Student: What makes this a hard surface to bind? The target is an ATPase AAA-type core domain-containing protein from Geminigeraceae, possibly just one domain of it, and the binder is an 83-residue minibinder.

Tutor: The site mixes two chemistries. Oily side chains (leucine, methionine, proline, phenylalanine) sit beside several positively charged lysines, with a serine and exposed backbone among them. A binder has to cover the grease, answer the charge and leave no polar group stranded. Keep in mind that a model computes all the structures and binding changes we discuss; none of it is measured at the bench.

Student: Here are the sequences we start from.
Target: MGWLTHVYEVEATMKGSREEVADAIREIIKSTKHYALMDNADSLFKRPGDKHDIKHAYLNSVVDPNALLVVGTCTSPLMKFVDDIAFTVISSGDGVTVKGLSVSRIGEGDMFKNKKNIETVLKLLSQKNEMYKASSKKVIRS
Starting binder, our first template: MKETFKEKALREAREQSKDDPEVFNYFERFFEENRELFLDVEPDDEDVYYDLYFAFRRWAKKNLKLSDEVVFKLFKKAYPEYV

Modelled complex:
């Protein structure tokens, strides 16, 4: 069951401005063990095939002037398996809607690693400021 | 002085699989045959368990010809927190 998944996608709403929330997510990814910011989001287009939903998230942020995109990776400590992660942040009502996506590059099941990748960021975000606690959260894919 | 990742992982497997000691024996043998894989990891790094799963899976399929289903059940029994 769990070993069959290689993707996790969630949509969450929270308070805060688009810029503040995107910056907080960026700082979390930059400062958290095993995570890294992706230096050049255009490199997503150089990957084999168009199977990575990360490329789709990037394209949506480029065509939506109200969206901010944070892209990064989470890499396993020893064998260096890489998951690609993306967060899009869009103004929504009095706050923001955050979409989180994590996708394994190797498709042999992920033992809920992609879920852990996204939920860790959301947890740290709420710890950084209580206003960033998700007021709603919906799992889109798992 | 400090518990290594191997020592921590084996202690955890023994604790979780007291009712089925063969589960512990699989991981004990895995670590014995793969002594060098986990020398440089921090014992408290929870992300290492994903590496452990894939290393164990590869070893168990190659050396014991276990199915993915059996491998997952063994891992889940020993390390339920990481599944």
């Amino acid at each position: 069951m769990g070993w069959l998944t290689h993707v996790y996608e969630v949509e969450a709403t929270m308070k805060g401005s688009r810029e503040e929330v995107a910056d907080a997510i960026r700082e979390i990814i930059k400062s958290t063990k095993h995570y890294a910011l992706m230096d050049n989001a255009d490199s997503l287009f150089k990957r084999p095939g168009d199977k990575h939903d990360i490329k789709h998230a990037y394209l949506n942020s480029v065509v939506d002037p109200n969206a901010l995109l944070v892209v990064g990776t989470c890499t396993s400590p020893l064998m260096k398996f890489v998951d690609d992660i993306a967060f899009t942040v869009i103004s929504s009502g009095d706050g923001v809607t955050v979409k989180g996506l994590s996708v394994s590059r190797i498709g042999e099941g992920d033992m809920f690693k992609n879920k852990k990748n996204i939920e860790t960021v959301l947890k740290l975000l709420s710890q950084k400021n209580e206003m960033y606690k998700a007021s709603s959260k919906k799992v889109i894919r798992s | 002085m400090k518990e290594t990742f191997k020592e921590k992982a084996l202690r955890e497997a023994r604790e979780q699989s007291k009712d089925d000691p063969e589960v512990f024996n699989y991981f004990e043998r895995f670590f014995e045959e793969n002594r060098e894989l986990f020398l440089d990891v921090e014992p408290d790094d929870e992300d290492v368990y994903y590496d452990l799963y894939f290393a164990f899976r590869r070893w168990a399929k190659k050396n014991l010809k276990l199915s993915d289903e059996v491998v997952f059940k063994l891992f889940k029994k020993a390390y339920p927190e990481y599944v």

Student: Take binder Tyr53Phe, in helix 3. Does the mutant hold on to the target more tightly?

Tutor: Seemingly not; its predicted grip stays similar, so the template is unchanged. Tyr53 packs against target Met111, and Phe53 does the same while also reaching Trp3. The ring does the packing in both, so the hydroxyl probably matters little.

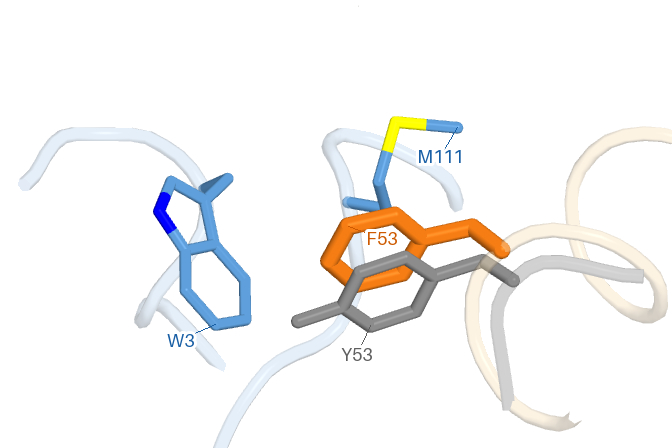
Binder Tyr53Phe near target Trp3 and Met111, with the old side chain in gray, the new one in orange and target residues in blue. In every panel, a dashed line is a polar contact in that particular model; the text follows the consensus of the predictions, so the two can differ.

Student: Now Phe54Tyr with Arg57Lys, both in helix 3. Does the pair raise predicted binding?

Tutor: It does, plainly, and both edits join the template. Phe54 packs on target Phe81; Tyr54 keeps that contact and adds Met79, which binder Leu37 now touches too. Arg57 has a salt bridge with target Glu108, whereas Lys57 only grazes Gly109 in this model. The wider contact with Met79 may explain the gain, but the edits aren't separated.

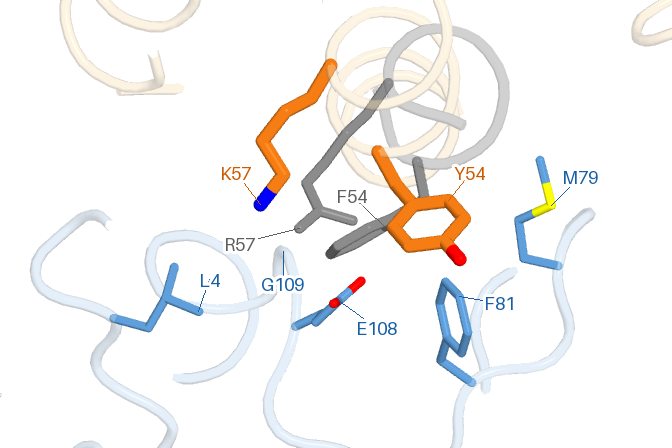
Binder Phe54Tyr and Arg57Lys near target Leu4, Met79, Phe81, Glu108 and Gly109.

Student: Asp47Glu and Tyr50His, again in helix 3. Do they make this a weaker binder?

Tutor: Yes, much weaker by prediction, and the template stays put. There, Asp47 packs on target His34 and Pro77 and forms a salt bridge with Lys116, while Tyr50 lies against Lys113 and Lys116. In the mutant the model can't place the binder with confidence, so the new contacts are unreadable. Glutamate keeps the charge of aspartate, so charge alone doesn't explain the loss, and neither edit can be singled out.

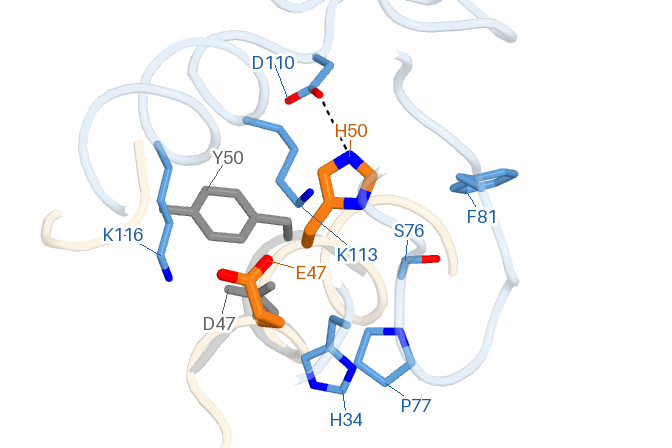
Binder Asp47Glu and Tyr50His near target His34, Ser76, Pro77, Phe81, Asp110, Lys113 and Lys116.

Student: Tell me what Phe38Glu in helix 2 and Phe72His in helix 4 do to predicted affinity.

Tutor: Together they lower it by a large margin, so neither is kept. Phe38 packs on target Leu78 and Phe72 on Phe112; their replacements make no lasting contact with the target. Leu39 and Val48 pick up Leu78, but Leu37 loses Met79 and Val83 loses Phe112. The likely reason is that polar side chains are poor partners for oily ones, though the shares of the two edits are unknown.

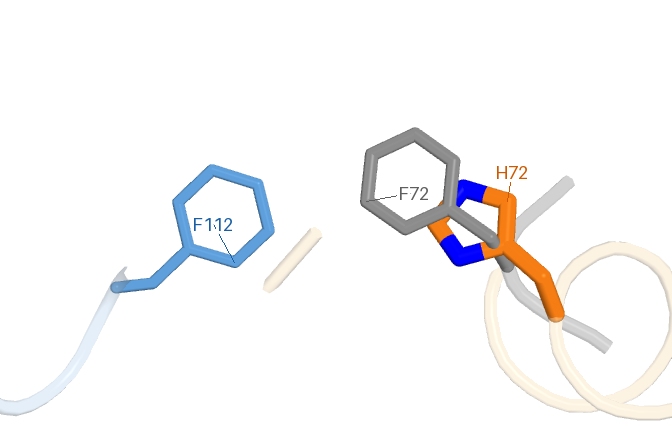
Binder Phe72His near target Phe112.

Student: Three edits: Glu42Asp in a loop, plus Asp47Lys and Tyr50His in helix 3. Beneficial, detrimental or neutral?

Tutor: Detrimental, as predicted, and the template stands. Asp42 does gain a salt bridge with target Lys33, which Glu42 only brushes. His50 still packs on Lys113 and Lys116. Lys47 touches His34, Tyr35, Cys74 and Pro77 and hydrogen-bonds to Asn117, but the salt bridge to Lys116 is gone. Placing a positive charge near target lysines is a plausible cause, though not an isolated one.

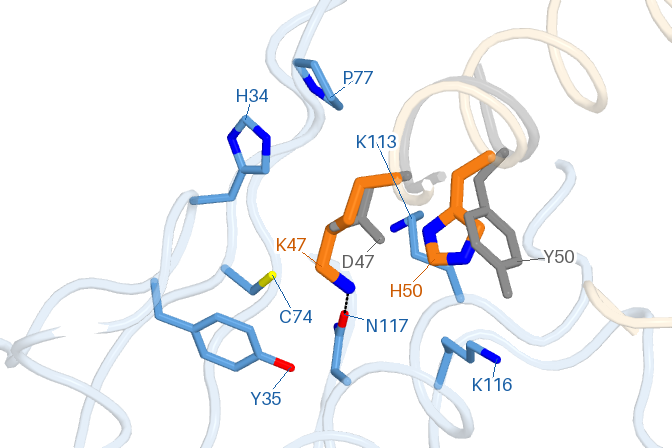
Binder Asp47Lys and Tyr50His near target His34, Tyr35, Cys74, Pro77, Lys113, Lys116 and Asn117.

Student: Leu37Trp in helix 2, Asp51Ile in helix 3 and Phe72Met in helix 4. Is predicted binding worse or better?

Tutor: Far worse; none is carried forward. In the template, Leu37 packs on target Met79 and Phe72 on Phe112. Asp51 hydrogen-bonds to Ser76 and, through its side chain, to the backbone of Leu78 and Met79. The mutant's pose is too uncertain to read. Isoleucine's side chain can't make hydrogen bonds, which may well contribute, but three edits changed at once.

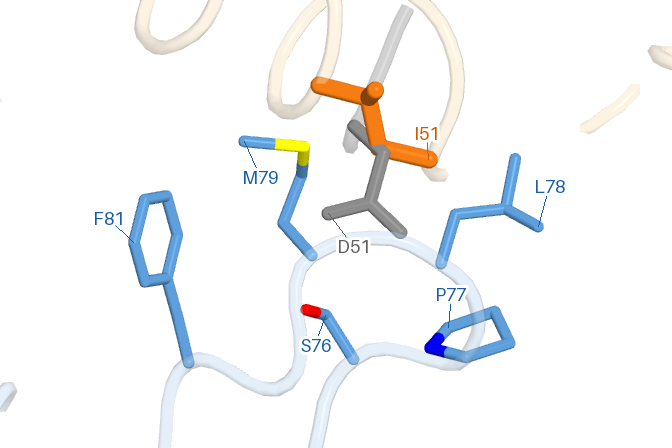
Binder Asp51Ile near target Ser76, Pro77, Leu78, Met79 and Phe81.

Student: Asp47Glu, Tyr50Phe and Asp51Asn, all in helix 3. Does this mutant grip the target more tightly?

Tutor: Seemingly not; its predicted grip loosens severely, and the template remains. The edits touch the salt bridge to target Lys116, the packing on Lys113 and Lys116, and the hydrogen bonds to Ser76 and the backbone of Leu78 and Met79. Once more the model settles on no reliable arrangement. Asparagine is polar but lacks aspartate's charge, which may matter; the trio can't tell us.

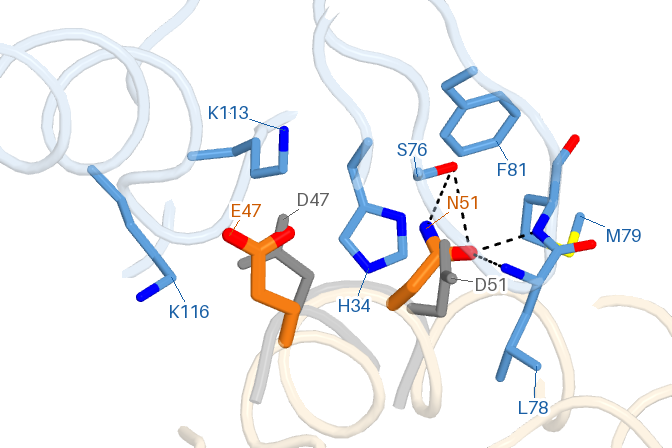
Binder Asp51Asn and Asp47Glu near target His34, Ser76, Leu78, Met79, Phe81, Lys113 and Lys116.

Student: Asp47Phe by itself. Does it raise predicted binding?

Tutor: It does, clearly, and Phe47 enters the template. Asp47 covers target His34 and Pro77 and pairs with Lys116. Phe47 gives up that salt bridge but packs on His34, Tyr35, Cys74, Pro77, Lys116 and Thr120, while neighbouring Glu46 forms a salt bridge with Lys116. The broad aromatic surface probably suits this pocket, with the lysine's charge still answered.

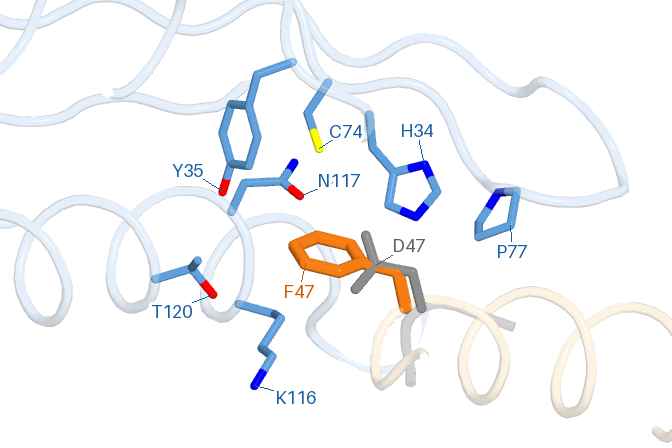
Binder Asp47Phe near target His34, Tyr35, Cys74, Pro77, Lys116, Asn117 and Thr120.

Student: Glu42Asp alone, in the loop. Does it make a weaker binder?

Tutor: No, predicted binding is about unchanged, and the template keeps Glu42. Glu42 has a salt bridge with target Lys33 here, and the shorter Asp42 has no lasting contact. Losing that pairing at no visible cost suggests it contributes little.

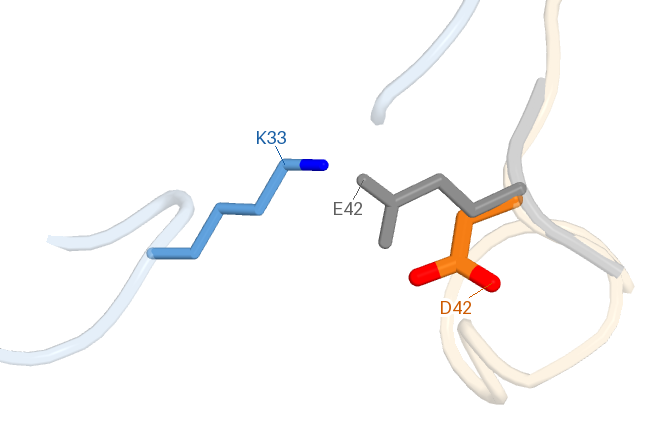
Binder Glu42Asp near target Lys33.

Student: Tell me what Glu69Asp, in helix 4, does to predicted affinity.

Tutor: It leaves it about where it was, so the template isn't altered. Neither side chain makes a steady contact with the target, and both are negative, so little change is unsurprising.

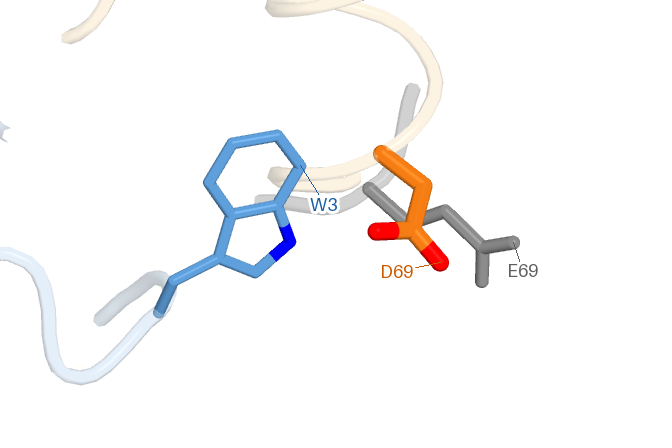
Binder Glu69Asp near target Trp3.

Student: Tyr53Phe and Ala55Ile in helix 3, with Glu69Asp in helix 4. Which label fits?

Tutor: Beneficial, by prediction, and all three edits enter the template. Phe53 keeps Tyr53's packing on target Met111, and residue 69 still has no steady contact. Ala55 only skims Met79, whereas Ile55 packs on it. Phe75 loses Met111. The other two edits were each about neutral alone, so the larger oily side chain at 55 is the likeliest source, though it isn't tested alone.

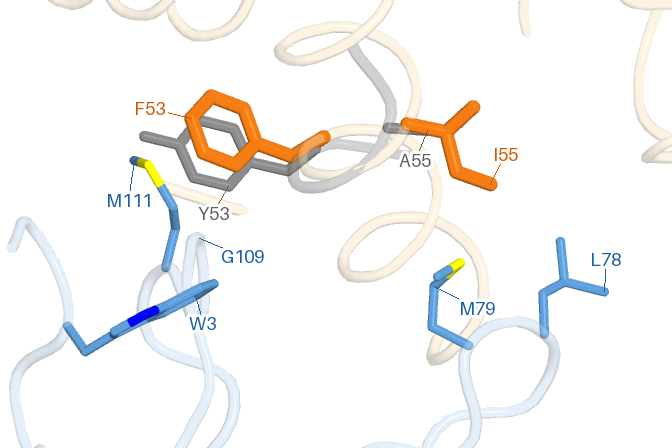
Binder Tyr53Phe and Ala55Ile near target Trp3, Leu78, Met79, Gly109 and Met111.

Student: Glu42Gln in the loop, with Asp51Ile and Ile55Phe in helix 3. Is predicted binding better or worse?

Tutor: Far worse, and the template holds. Glu42 barely meets target Lys33, Ile55 packs on Met79, and Asp51 has its hydrogen bonds to Ser76 and the backbone of Leu78 and Met79. The mutant gives no trustworthy pose. Losing Asp51's polar group is a reasonable suspect, but Phe55 could also be at fault.

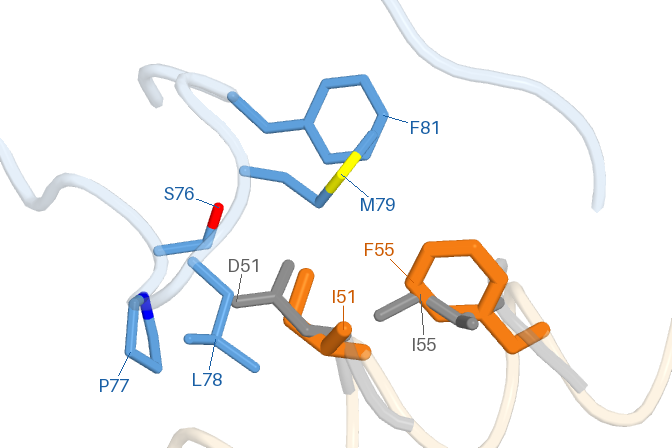
Binder Asp51Ile and Ile55Phe near target Ser76, Pro77, Leu78, Met79 and Phe81.

Student: Tyr50Glu in helix 3 and Tyr82Met in the end loop. Tighter or not?

Tutor: Seemingly not; the predicted grip loosens, and both edits are dropped. Tyr50 packs on target Met111, Phe112, Lys113 and Lys116, but Glu50 reaches only Lys113. Residue 82 makes slight contact either way, and Val48 gains Leu78. Glutamate suits lysines by charge, yet it lacks the aromatic face that covers the oily neighbours, which probably costs more.

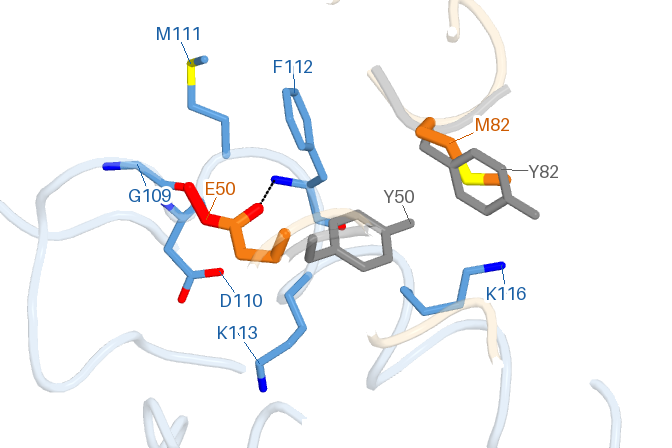
Binder Tyr50Glu and Tyr82Met near target Gly109, Asp110, Met111, Phe112, Lys113 and Lys116.

Student: Glu22Arg, in helix 2. Does it raise predicted binding?

Tutor: It doesn't; binding is essentially flat and the template stays. The charge flips, but neither side chain steadily touches the target, so the position is probably too remote to matter.

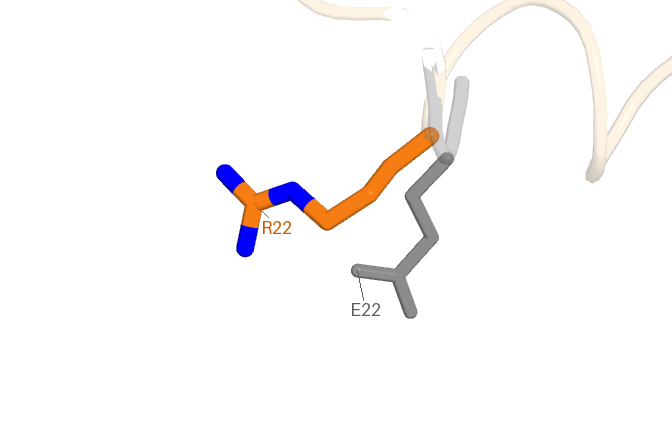
Binder Glu22Arg, with no target residue close enough to be drawn.

Student: Lys73Glu, in helix 4. Does that weaken the binder?

Tutor: No, predicted binding is about the same, and Lys73 stays. Neither version contacts the target steadily. Phe53 and Asp68 gain target Trp3 and Phe75 gains Met111, yet the prediction doesn't improve, and the contacts don't say why.

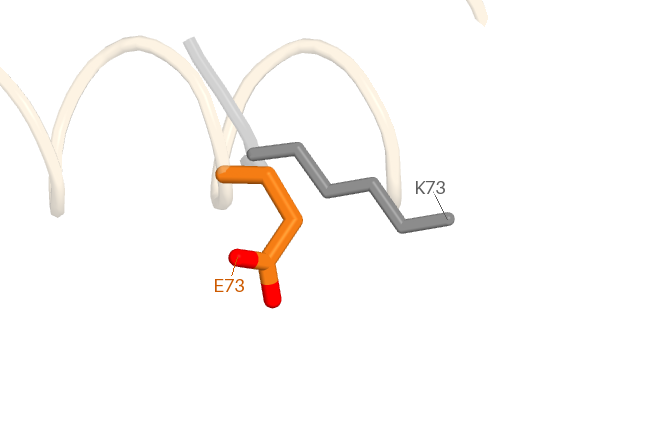
Binder Lys73Glu, with no target residue close enough to be drawn.

Student: Phe47Leu and Asp51Ile in helix 3, plus Val83Ile at the end of the chain. What happens to predicted affinity?

Tutor: It drops a long way, so the template is kept. Phe47 has its broad packing from target His34 to Thr120, Asp51 its hydrogen bonds, and Val83 its contact with Phe112. No dependable pose replaces them. Leucine is oily but not aromatic, and isoleucine can't replace aspartate's hydrogen bonds; either could contribute.

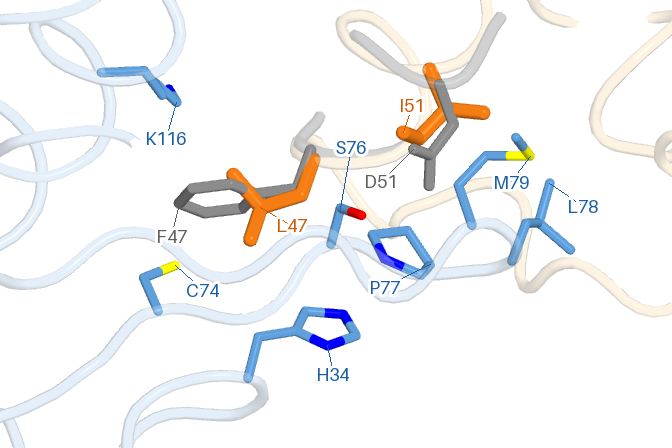
Binder Phe47Leu and Asp51Ile near target His34, Cys74, Ser76, Pro77, Leu78, Met79 and Lys116.

Student: Val48Leu, in helix 3. Beneficial, detrimental or neutral?

Tutor: Neutral, by prediction, and Val48 stays. Both side chains pack on target Pro77. Asp45 gains Pro77 while Val41 loses Leu78. One oily side chain replaces another, so a similar result makes sense.

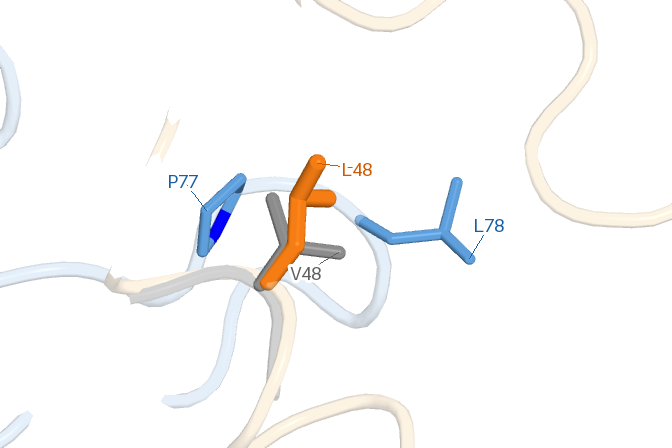
Binder Val48Leu near target Pro77 and Leu78.

Student: So which design comes out on top?

Tutor: The template carrying Asp47Phe, Tyr53Phe, Phe54Tyr, Ala55Ile, Arg57Lys and Glu69Asp. It is predicted to bind far better than the starting design, with a confidently modelled interface. In it, Lys57 forms a salt bridge with target Glu108.
Final binder: MKETFKEKALREAREQSKDDPEVFNYFERFFEENRELFLDVEPDDEFVYYDLFYIFKRWAKKNLKLSDDVVFKLFKKAYPEYV

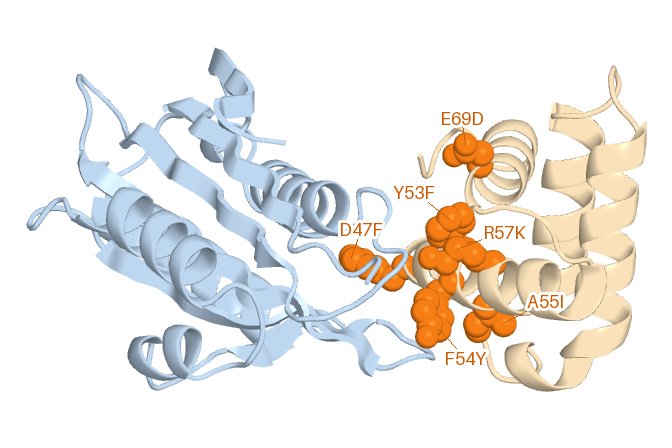
The whole final complex, with the target in pale blue, the binder in pale orange and the side chains that differ from the start as orange spheres.

Student: What does this target want from a binder, then?

Tutor: The predictions favor a helix 3 that does most of the work. At 47 they favor a broad aromatic: phenylalanine beats aspartate on its own, while lysine and leucine appear only in losing groups. At 50, tyrosine spans oily residues and lysines; histidine, phenylalanine and glutamate all come in losing combinations, so the preference is likely but unproven. At 51, keep aspartate for Ser76 and the nearby backbone. Every mutant that replaces it falls far, though always with other edits present.

Around that core, oily or aromatic side chains suit 38, 53, 54, 55 and 72, facing Leu78, Met79, Phe81 and Met111. Isoleucine at 55 looks helpful, and 53 accepts tyrosine or phenylalanine. At 48, valine and leucine serve equally. Acids at 45 and 46 answer Lys33 and Lys116, though neither was varied.

Avoid putting polar or charged groups against the grease, or extra positive charge beside the lysines. Expect little from 22, 69 and 73, which don't steadily touch the target, or from swapping glutamate for aspartate at 42.